On this Anopheles kinase, the binder covers a surface of loops and helices, where an acidic stretch lies alongside several arginines. The binder is a nanobody, and both chains are numbered sequentially, without an antibody numbering scheme.

Target: AGLEWPCIMDVKIGRRTWDPLATPEKRRAEEGKYKACRQRYGLCIPGFQFYAVRKGGALVRHGKDYGKRLTEDNIRDAFLLYLNATEDGRLSRTLLERFLADLRIIRDWARKQTTFRLYSSSVLLVYDAAQLGQCDDSALQRNTSLNASNGQTVAAPLAVKARMIDFAHAFPVDASEAGTVDDNYLQGVESLVGLFEQFLAAEGNVD

Starting nanobody: QVQLQESGGGLVQPGGSLRLSCAASGTDIKYNMMGWYRQAPGKERELVASIGYLDFTYYAESVEGRFTISRDNVKNTLYLQMNSLKPEDTAMYYCRDFYSDSWGQGTQVTVSS

The predicted pose of the binder on its target:
Amino acid sequence: AGLEWPCIMDVKIGRRTWDPLATPEKRRAEEGKYKACRQRYGLCIPGFQFYAVRKGGALVRHGKDYGKRLTEDNIRDAFLLYLNATEDGRLSRTLLERFLADLRIIRDWARKQTTFRLYSSSVLLVYDAAQLGQCDDSALQRNTSLNASNGQTVAAPLAVKARMIDFAHAFPVDASEAGTVDDNYLQGVESLVGLFEQFLAAEGNVD
Amino acid sequence: QVQLQESGGGLVQPGGSLRLSCAASGTDIKYNMMGWYRQAPGKERELVASIGYLDFTYYAESVEGRFTISRDNVKNTLYLQMNSLKPEDTAMYYCRDFYSDSWGQGTQVTVSS
Repeated sequence: AGLEWPCIMDVKIGRRTWDPLATPEKRRAEEGKYKACRQRYGLCIPGFQFYAVRKGGALVRHGKDYGKRLTEDNIRDAFLLYLNATEDGRLSRTLLERFLADLRIIRDWARKQTTFRLYSSSVLLVYDAAQLGQCDDSALQRNTSLNASNGQTVAAPLAVKARMIDFAHAFPVDASEAGTVDDNYLQGVESLVGLFEQFLAAEGNVD
Repeated sequence: QVQLQESGGGLVQPGGSLRLSCAASGTDIKYNMMGWYRQAPGKERELVASIGYLDFTYYAESVEGRFTISRDNVKNTLYLQMNSLKPEDTAMYYCRDFYSDSWGQGTQVTVSS
């Protein structure tokens, strides 16, 4: 009943991660972390793990050191790796559509909410790599398969989700900013949705 | 170091127009939420308009339909187009970068007959 090959990515959202109570020292420390990707995309990747379907389900983990080396030019590669792209860069259309369904809900909420500012919160991406063949993944069907031998059905709860987490630094919007959305959070979510939309569009353009 | 410099204020008759500019350095305003505030004598500073990522805007009710916030990413400059000006728009106008919490020195707008 649990996930067989849980692939998990922590996507920290926001160009600014320091909250209103941060000291000048804390602010300077936060400004220095993940700077390239945070400034360009409004997000960074503190860590992720995935099960490599073309390597027999081998577990691969990447932590903060990997995330800190990401640049605006190669952050897409981290997502392709996490999503089990083929060597020629093809991805499961079903996996992308399922993630986008959740991510668009988060984006639509973020476009409208004027109550909170979120600092250092994350969107957690989760999927089960054992189920990629069950999701109509013709790009990955060659040498790997999802473990369907356990009798899992298509009607079972989907093992692809994006969820908002880490609200320890959520603050009410100050009166001097009343009526405005959380632009810092929205920028990162819009970038994340945009990246996945680009990935999905590329699957439509590559036959 | 973020620096914001406002210009374009002045004396104008009721019904007139002005365009305020805020030249920014030390930050790339394309990616920032930016805003215009105003402060009349004896009053608190109030948010007039803001523009965020992907150009989502907010306007205070008192100026909606008359003021337009915009930016030029090549010049790294924020603008406030102020039309149909009224005496109650008289105030010092300040540019703010929400990312760095930086403020300009302000430019005075005076609307009087």

At the outset, the nanobody's three binding loops share this surface: CDR1 meets the target's Arg15 and Asp183, CDR2 lies along Gly179 to Glu190, and CDR3 reaches Glu177 and the Arg15 loop. Each design mutates the working design, meaning the best so far. All structures and affinities here are computed, with no measurements behind them.

## Design 1: Two CDR1 positions

What does Tyr31→Arg/Met33→Gln do to the starting nanobody?

Prediction: Affinity is higher, and this becomes the working design. Arg31 keeps the backbone hydrogen bond to target Arg15, although it brings two positive charges close together. Gln33 gives up methionine's contact with target Thr180 but still rests against Asp183. A polar amide may suit that acidic neighbor, but neither mutation can be credited alone.

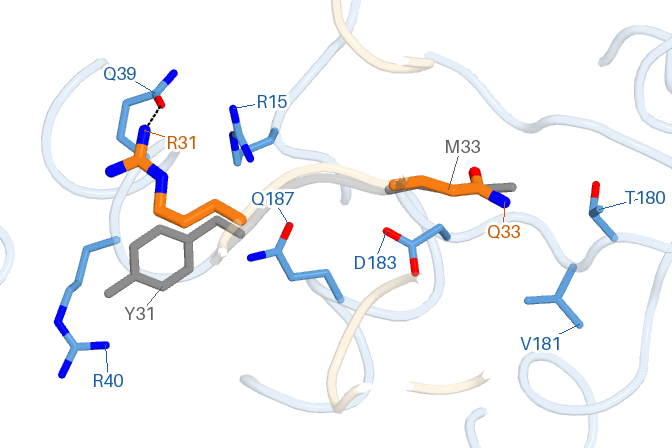
Tyr31→Arg/Met33→Gln near Arg15, Thr180 and Asp183 of the target, with old side chains gray, new ones orange and target residues blue. Dashes in these pictures mark polar contacts in a single prediction; the text counts only contacts that most of the models share.

## Design 2: Exchanging arginines

How does Arg31→Ile/Arg96→Tyr fare?

Prediction: Computed affinity is far lower. In the working design, Arg31 bonds through its backbone to target Arg15, and Arg96 forms a salt bridge with target Glu177. The variant cannot be placed reliably, so losing that charge pair is only a plausible cause.

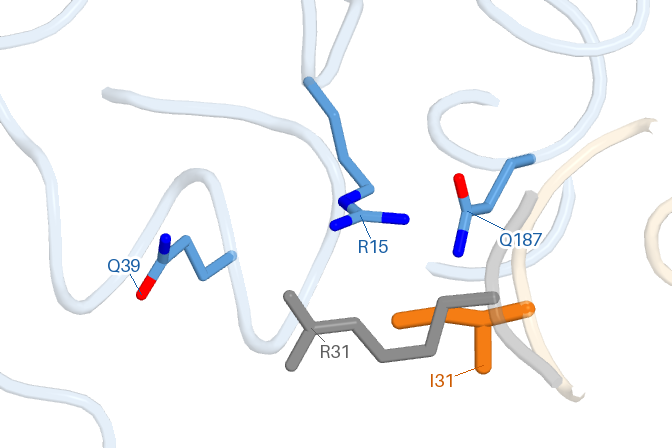
Arg31→Ile beside target Arg15, Gln39 and Gln187.

## Design 3: Lysine at 33

What follows from Gln33→Lys alone?

Prediction: Expected affinity drops sharply. Gln33 lies against target Asp183, where a positive charge might seem welcome. Yet lysine yields no dependable binding arrangement, so a nearby opposite charge is apparently not enough.

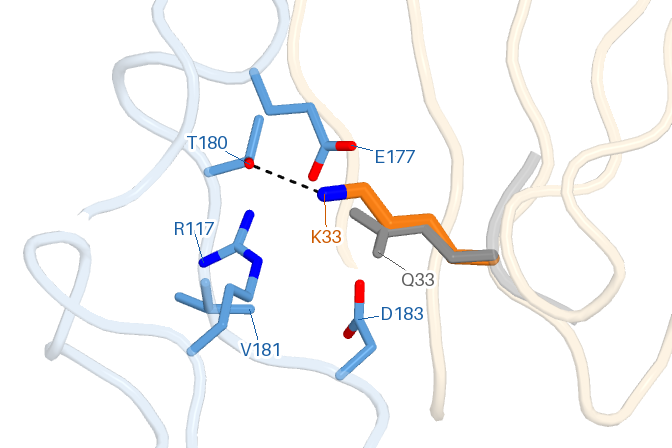
Gln33→Lys with target Arg117, Glu177 and Asp183.

## Design 4: Methionine in CDR3

Does Phe98→Met change anything?

Prediction: Modelled affinity rises, and Met98 is carried forward. Like phenylalanine, it sits against target Glu177, while elsewhere binder Phe56 gains contact with target Arg111. A flexible chain in place of a rigid ring may let the nanobody settle more comfortably.

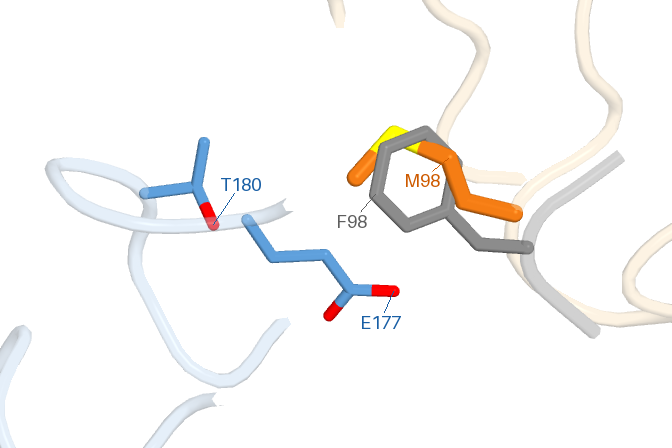
Phe98→Met next to target Glu177 and Thr180.

## Design 5: A ring at 33

Where does Gln33→Phe lead?

Prediction: Affinity is expected to be much lower. The amide beside target Asp183 becomes a bulky, nonpolar ring, and no trustworthy complex emerges. Together with the lysine result, this suggests a site that prefers a slim, uncharged side chain.

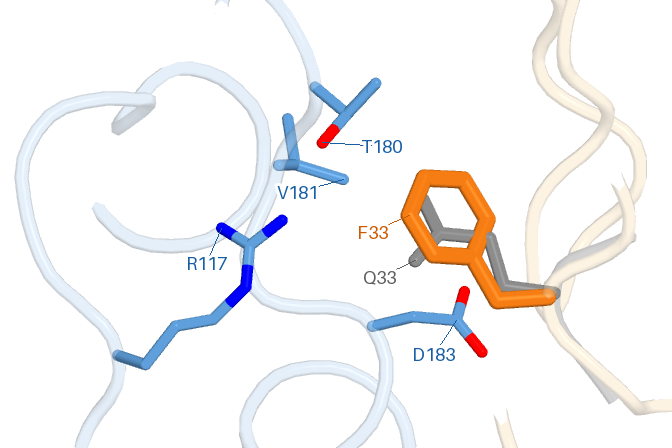
Gln33→Phe laid onto the earlier design's pose, near target Val181 and Asp183.

## Design 6: Two aromatics

What about Arg31→Trp/Arg96→Tyr?

Prediction: The pair gives far lower computed affinity and an uncertain placement. In the working design, Arg31 now also hydrogen-bonds to target Gln187 and the backbone of Gln39. As in design 2, the salt bridge to target Glu177 is removed too, so the two positions' effects cannot be separated.

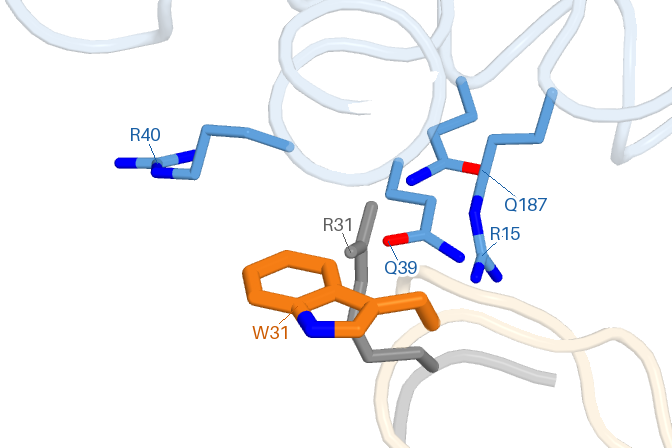
Arg31→Trp among target Arg15, Gln39, Arg40 and Gln187.

## Design 7: Glutamate and leucine

How does the nanobody respond to Arg31→Glu/Tyr53→Leu?

Prediction: Its modelled affinity falls steeply. Glutamate could in principle pair with target Arg15, but it replaces an arginine that reaches the backbone of target Gln39. Leucine removes the ring lying against target Gln187 and Glu190. With no reliable structure for the variant, either loss could be responsible.

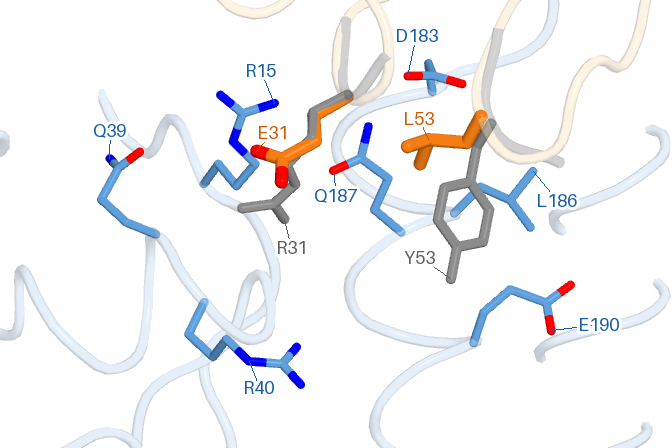
Arg31→Glu/Tyr53→Leu overlaid on the earlier pose, with target Arg15, Gln39, Gln187 and Glu190.

## Design 8: Glutamine at 99

Which way does Tyr99→Gln move things?

Prediction: Affinity is lower. Tyrosine lies against target Arg15 and Arg16, whereas glutamine makes a hydrogen bond to target Asn184 instead. Aromatic rings pair well with arginine's flat charged group, and the new bond probably does not repay that lost packing.

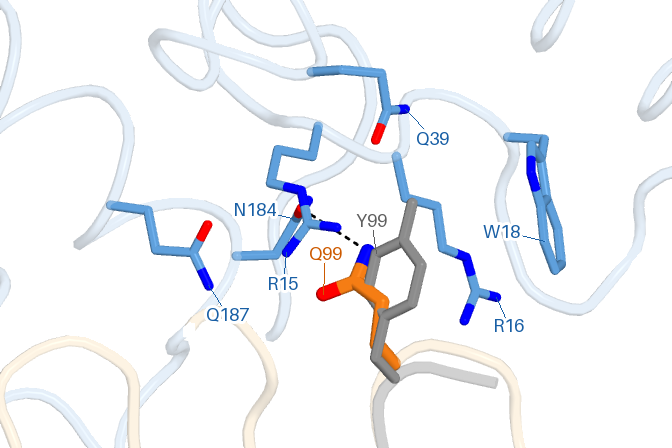
Tyr99→Gln near target Arg15, Arg16 and Asn184.

## Design 9: Glutamate and histidine

What comes of Asn32→Glu/Tyr53→His?

Prediction: Expected affinity declines. Position 32 trades its hydrogen bond to target Arg15 for a salt bridge, and binder Arg31 no longer holds its charge close to that residue. Both changes look favorable. However, His53 loses tyrosine's contact with target Glu190 while retaining Asp183 and Gln187, which may outweigh them.

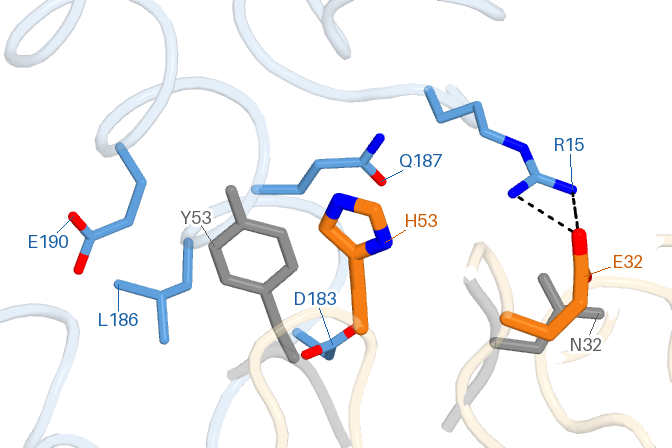
Asn32→Glu/Tyr53→His with target Arg15, Asp183, Gln187 and Glu190.

## Design 10: Glycine out, glycine in

What is the effect of Gly52→Asn/Arg96→Gly?

Prediction: Computed affinity ends up far below the working design's. Gly52 only grazes target Asp183, while Arg96 supplies the salt bridge to target Glu177. The variant has no convincing placement, perhaps from losing that bridge, perhaps from crowding at 52.

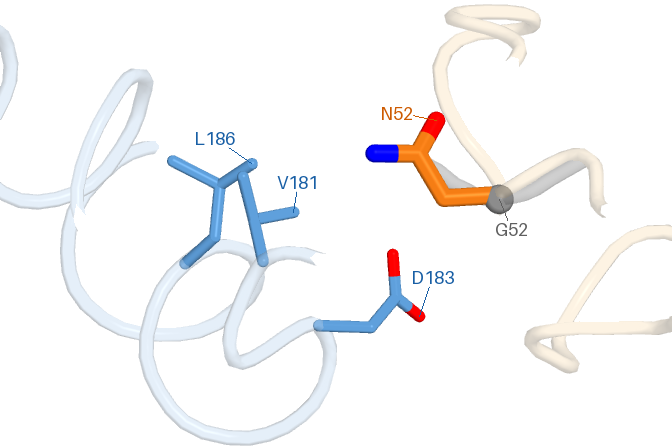
Gly52→Asn superimposed on the earlier pose, beside target Val181, Asp183 and Leu186.

## Design 11: Two CDR2 positions

How does Gly52→Ser/Phe56→Ile compare?

Prediction: Modelled affinity is higher, and both mutations join the working design. Ser52 lightly brushes target Val181 and Asp183, and Ile56 keeps the contact with target Arg111 but drops Leu186.

The gains appear elsewhere. Binder Gln33 now hydrogen-bonds to the backbone of target Val181 and, through its own backbone, to Asp183, while binder Leu47 meets target Glu177. The pair may work by letting its neighbors seat more closely.

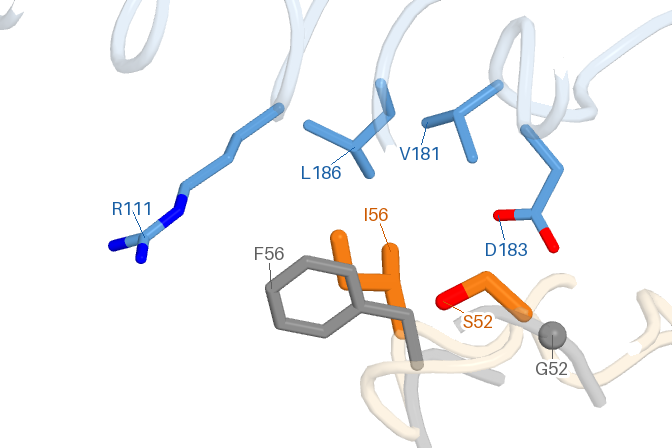
Gly52→Ser/Phe56→Ile with target Arg111, Val181, Asp183 and Leu186.

## Design 12: A larger ring at 58

What happens with Tyr58→Trp?

Prediction: The swap lowers expected affinity. Tyrosine covers target Gly179 and Thr180, but tryptophan keeps only Gly179. The larger ring seems to match this loop's shape less well.

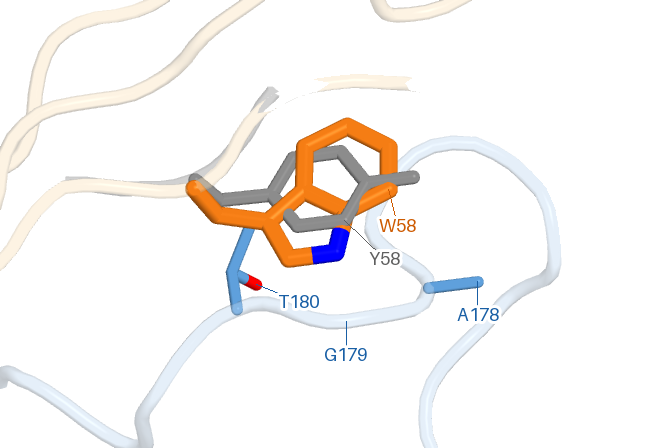
Tyr58→Trp by target Ala178, Gly179 and Thr180.

## Design 13: Glutamine and valine

Where does Asn32→Gln/Tyr53→Val land?

Prediction: Affinity is much lower. Gln32 loses the hydrogen bond to target Arg15. Val53 holds on to target Asp183 but lacks tyrosine's reach along the helix to Leu186, Gln187 and Glu190. Backbone hydrogen bonds from binder Arg31 to target Gln187 and binder Gln33 to target Asp183 also vanish, suggesting that the disturbance spreads.

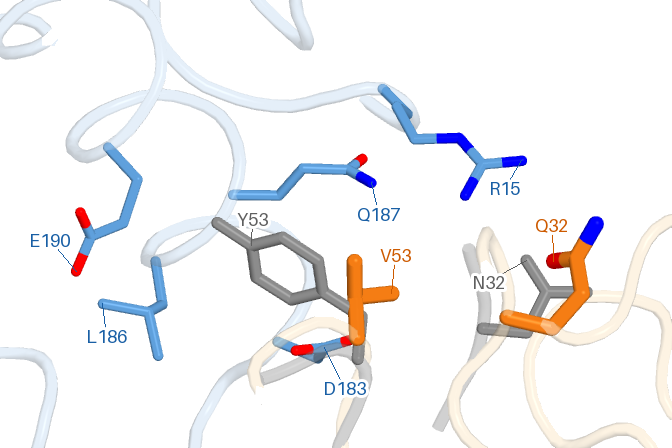
Asn32→Gln/Tyr53→Val near target Arg15, Asp183, Leu186, Gln187 and Glu190.

## Design 14: Aspartate and tyrosine

What does Arg31→Asp/Met98→Tyr bring?

Prediction: There is a large drop in computed affinity. Asp31 keeps the backbone bond to target Arg15 but forms no salt bridge, and the links to target Gln39 and Gln187 disappear. Tyr98 touches target Glu177 but loses methionine's contact with Thr180. Reach may matter more at 31 than matching the neighboring charge, though either mutation could be at fault.

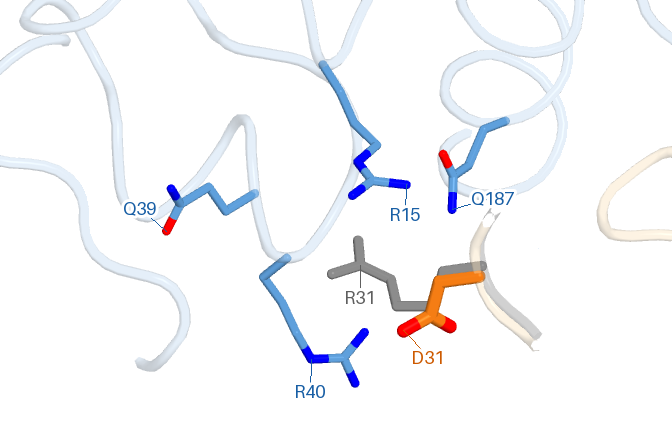
Arg31→Asp alongside target Arg15, Gln39 and Gln187.

## Design 15: Tryptophan and arginine

How does Ser52→Trp/Tyr99→Arg turn out?

Prediction: Modelled affinity is far lower, with no well-defined complex. Tryptophan may not fit where serine skims target Val181 and Asp183, and Arg99 puts a like charge where a ring lay against target Arg15. Both explanations are inferred from the old contacts.

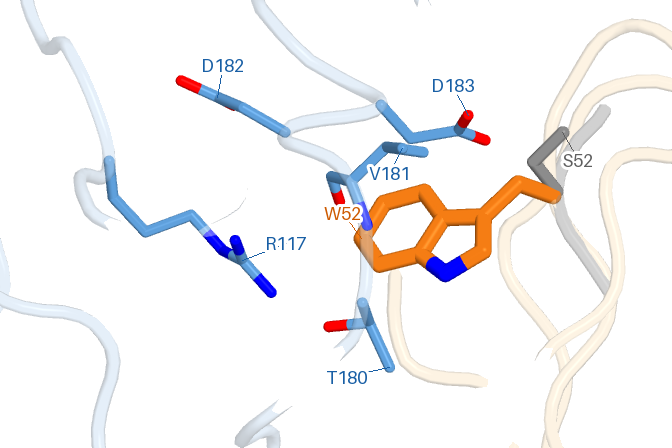
Ser52→Trp laid onto the earlier pose, with target Val181, Asp182 and Asp183.

## Design 16: Phenylalanine and valine

What results from Asn32→Phe/Ile56→Val?

Prediction: Expected affinity falls a long way. Phe32 lies against target Arg15 but cannot make asparagine's hydrogen bond. The shorter Val56 loses target Arg111 and scarcely reaches Val181, and binder Arg31 loses its backbone bond to target Gln187. These losses probably add up.

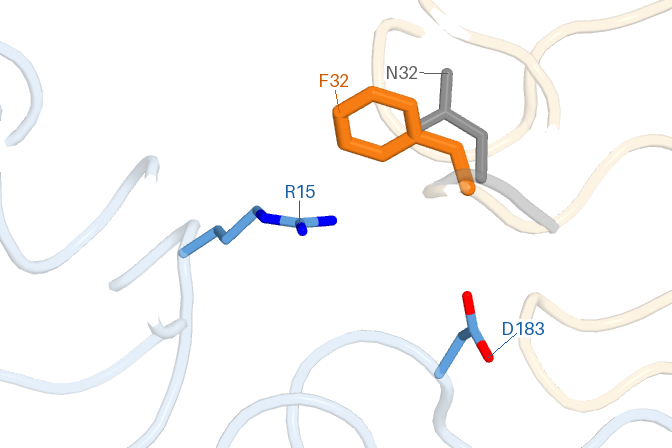
Asn32→Phe beside target Arg15 and Asp183.

## What this target wants

The best overall is design 11, which carries Tyr31→Arg/Met33→Gln/Gly52→Ser/Phe56→Ile/Phe98→Met and has far higher predicted affinity than the starting nanobody.

Final sequence: QVQLQESGGGLVQPGGSLRLSCAASGTDIKRNQMGWYRQAPGKERELVASISYLDITYYAESVEGRFTISRDNVKNTLYLQMNSLKPEDTAMYYCRDMYSDSWGQGTQVTVSS

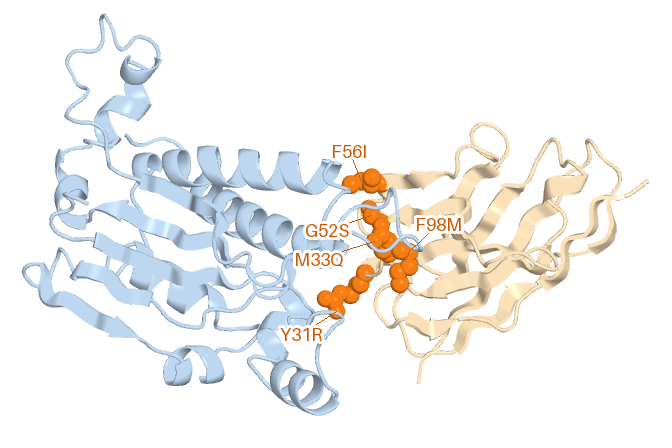
The final complex, with the target pale blue, the binder pale orange and side chains that differ from the start as orange spheres.

The predictions favor a polar CDR1: a long arginine at 31 reaching target Gln39, a short amide at 32 bonding to target Arg15, and a neutral glutamine at 33 beside target Val181 and Asp183. They also favor keeping three tyrosines, at 53 along the target's Asp183 helix, at 58 over its Gly179 and Thr180, and at 99 against its Arg15. Around target Glu177, the preferred partners are a positive Arg96 and a flexible Met98. A small serine at 52, paired with isoleucine at 56 against target Arg111, completes the modelled fit.

Single mutations argue against lysine or phenylalanine at binder position 33, tryptophan at 58 and glutamine at 99. More tentatively, because the evidence comes from paired mutations, the predictions disfavor replacing Arg31, Asn32 or Arg96, shrinking Tyr53 or Ile56, and going larger than serine at 52.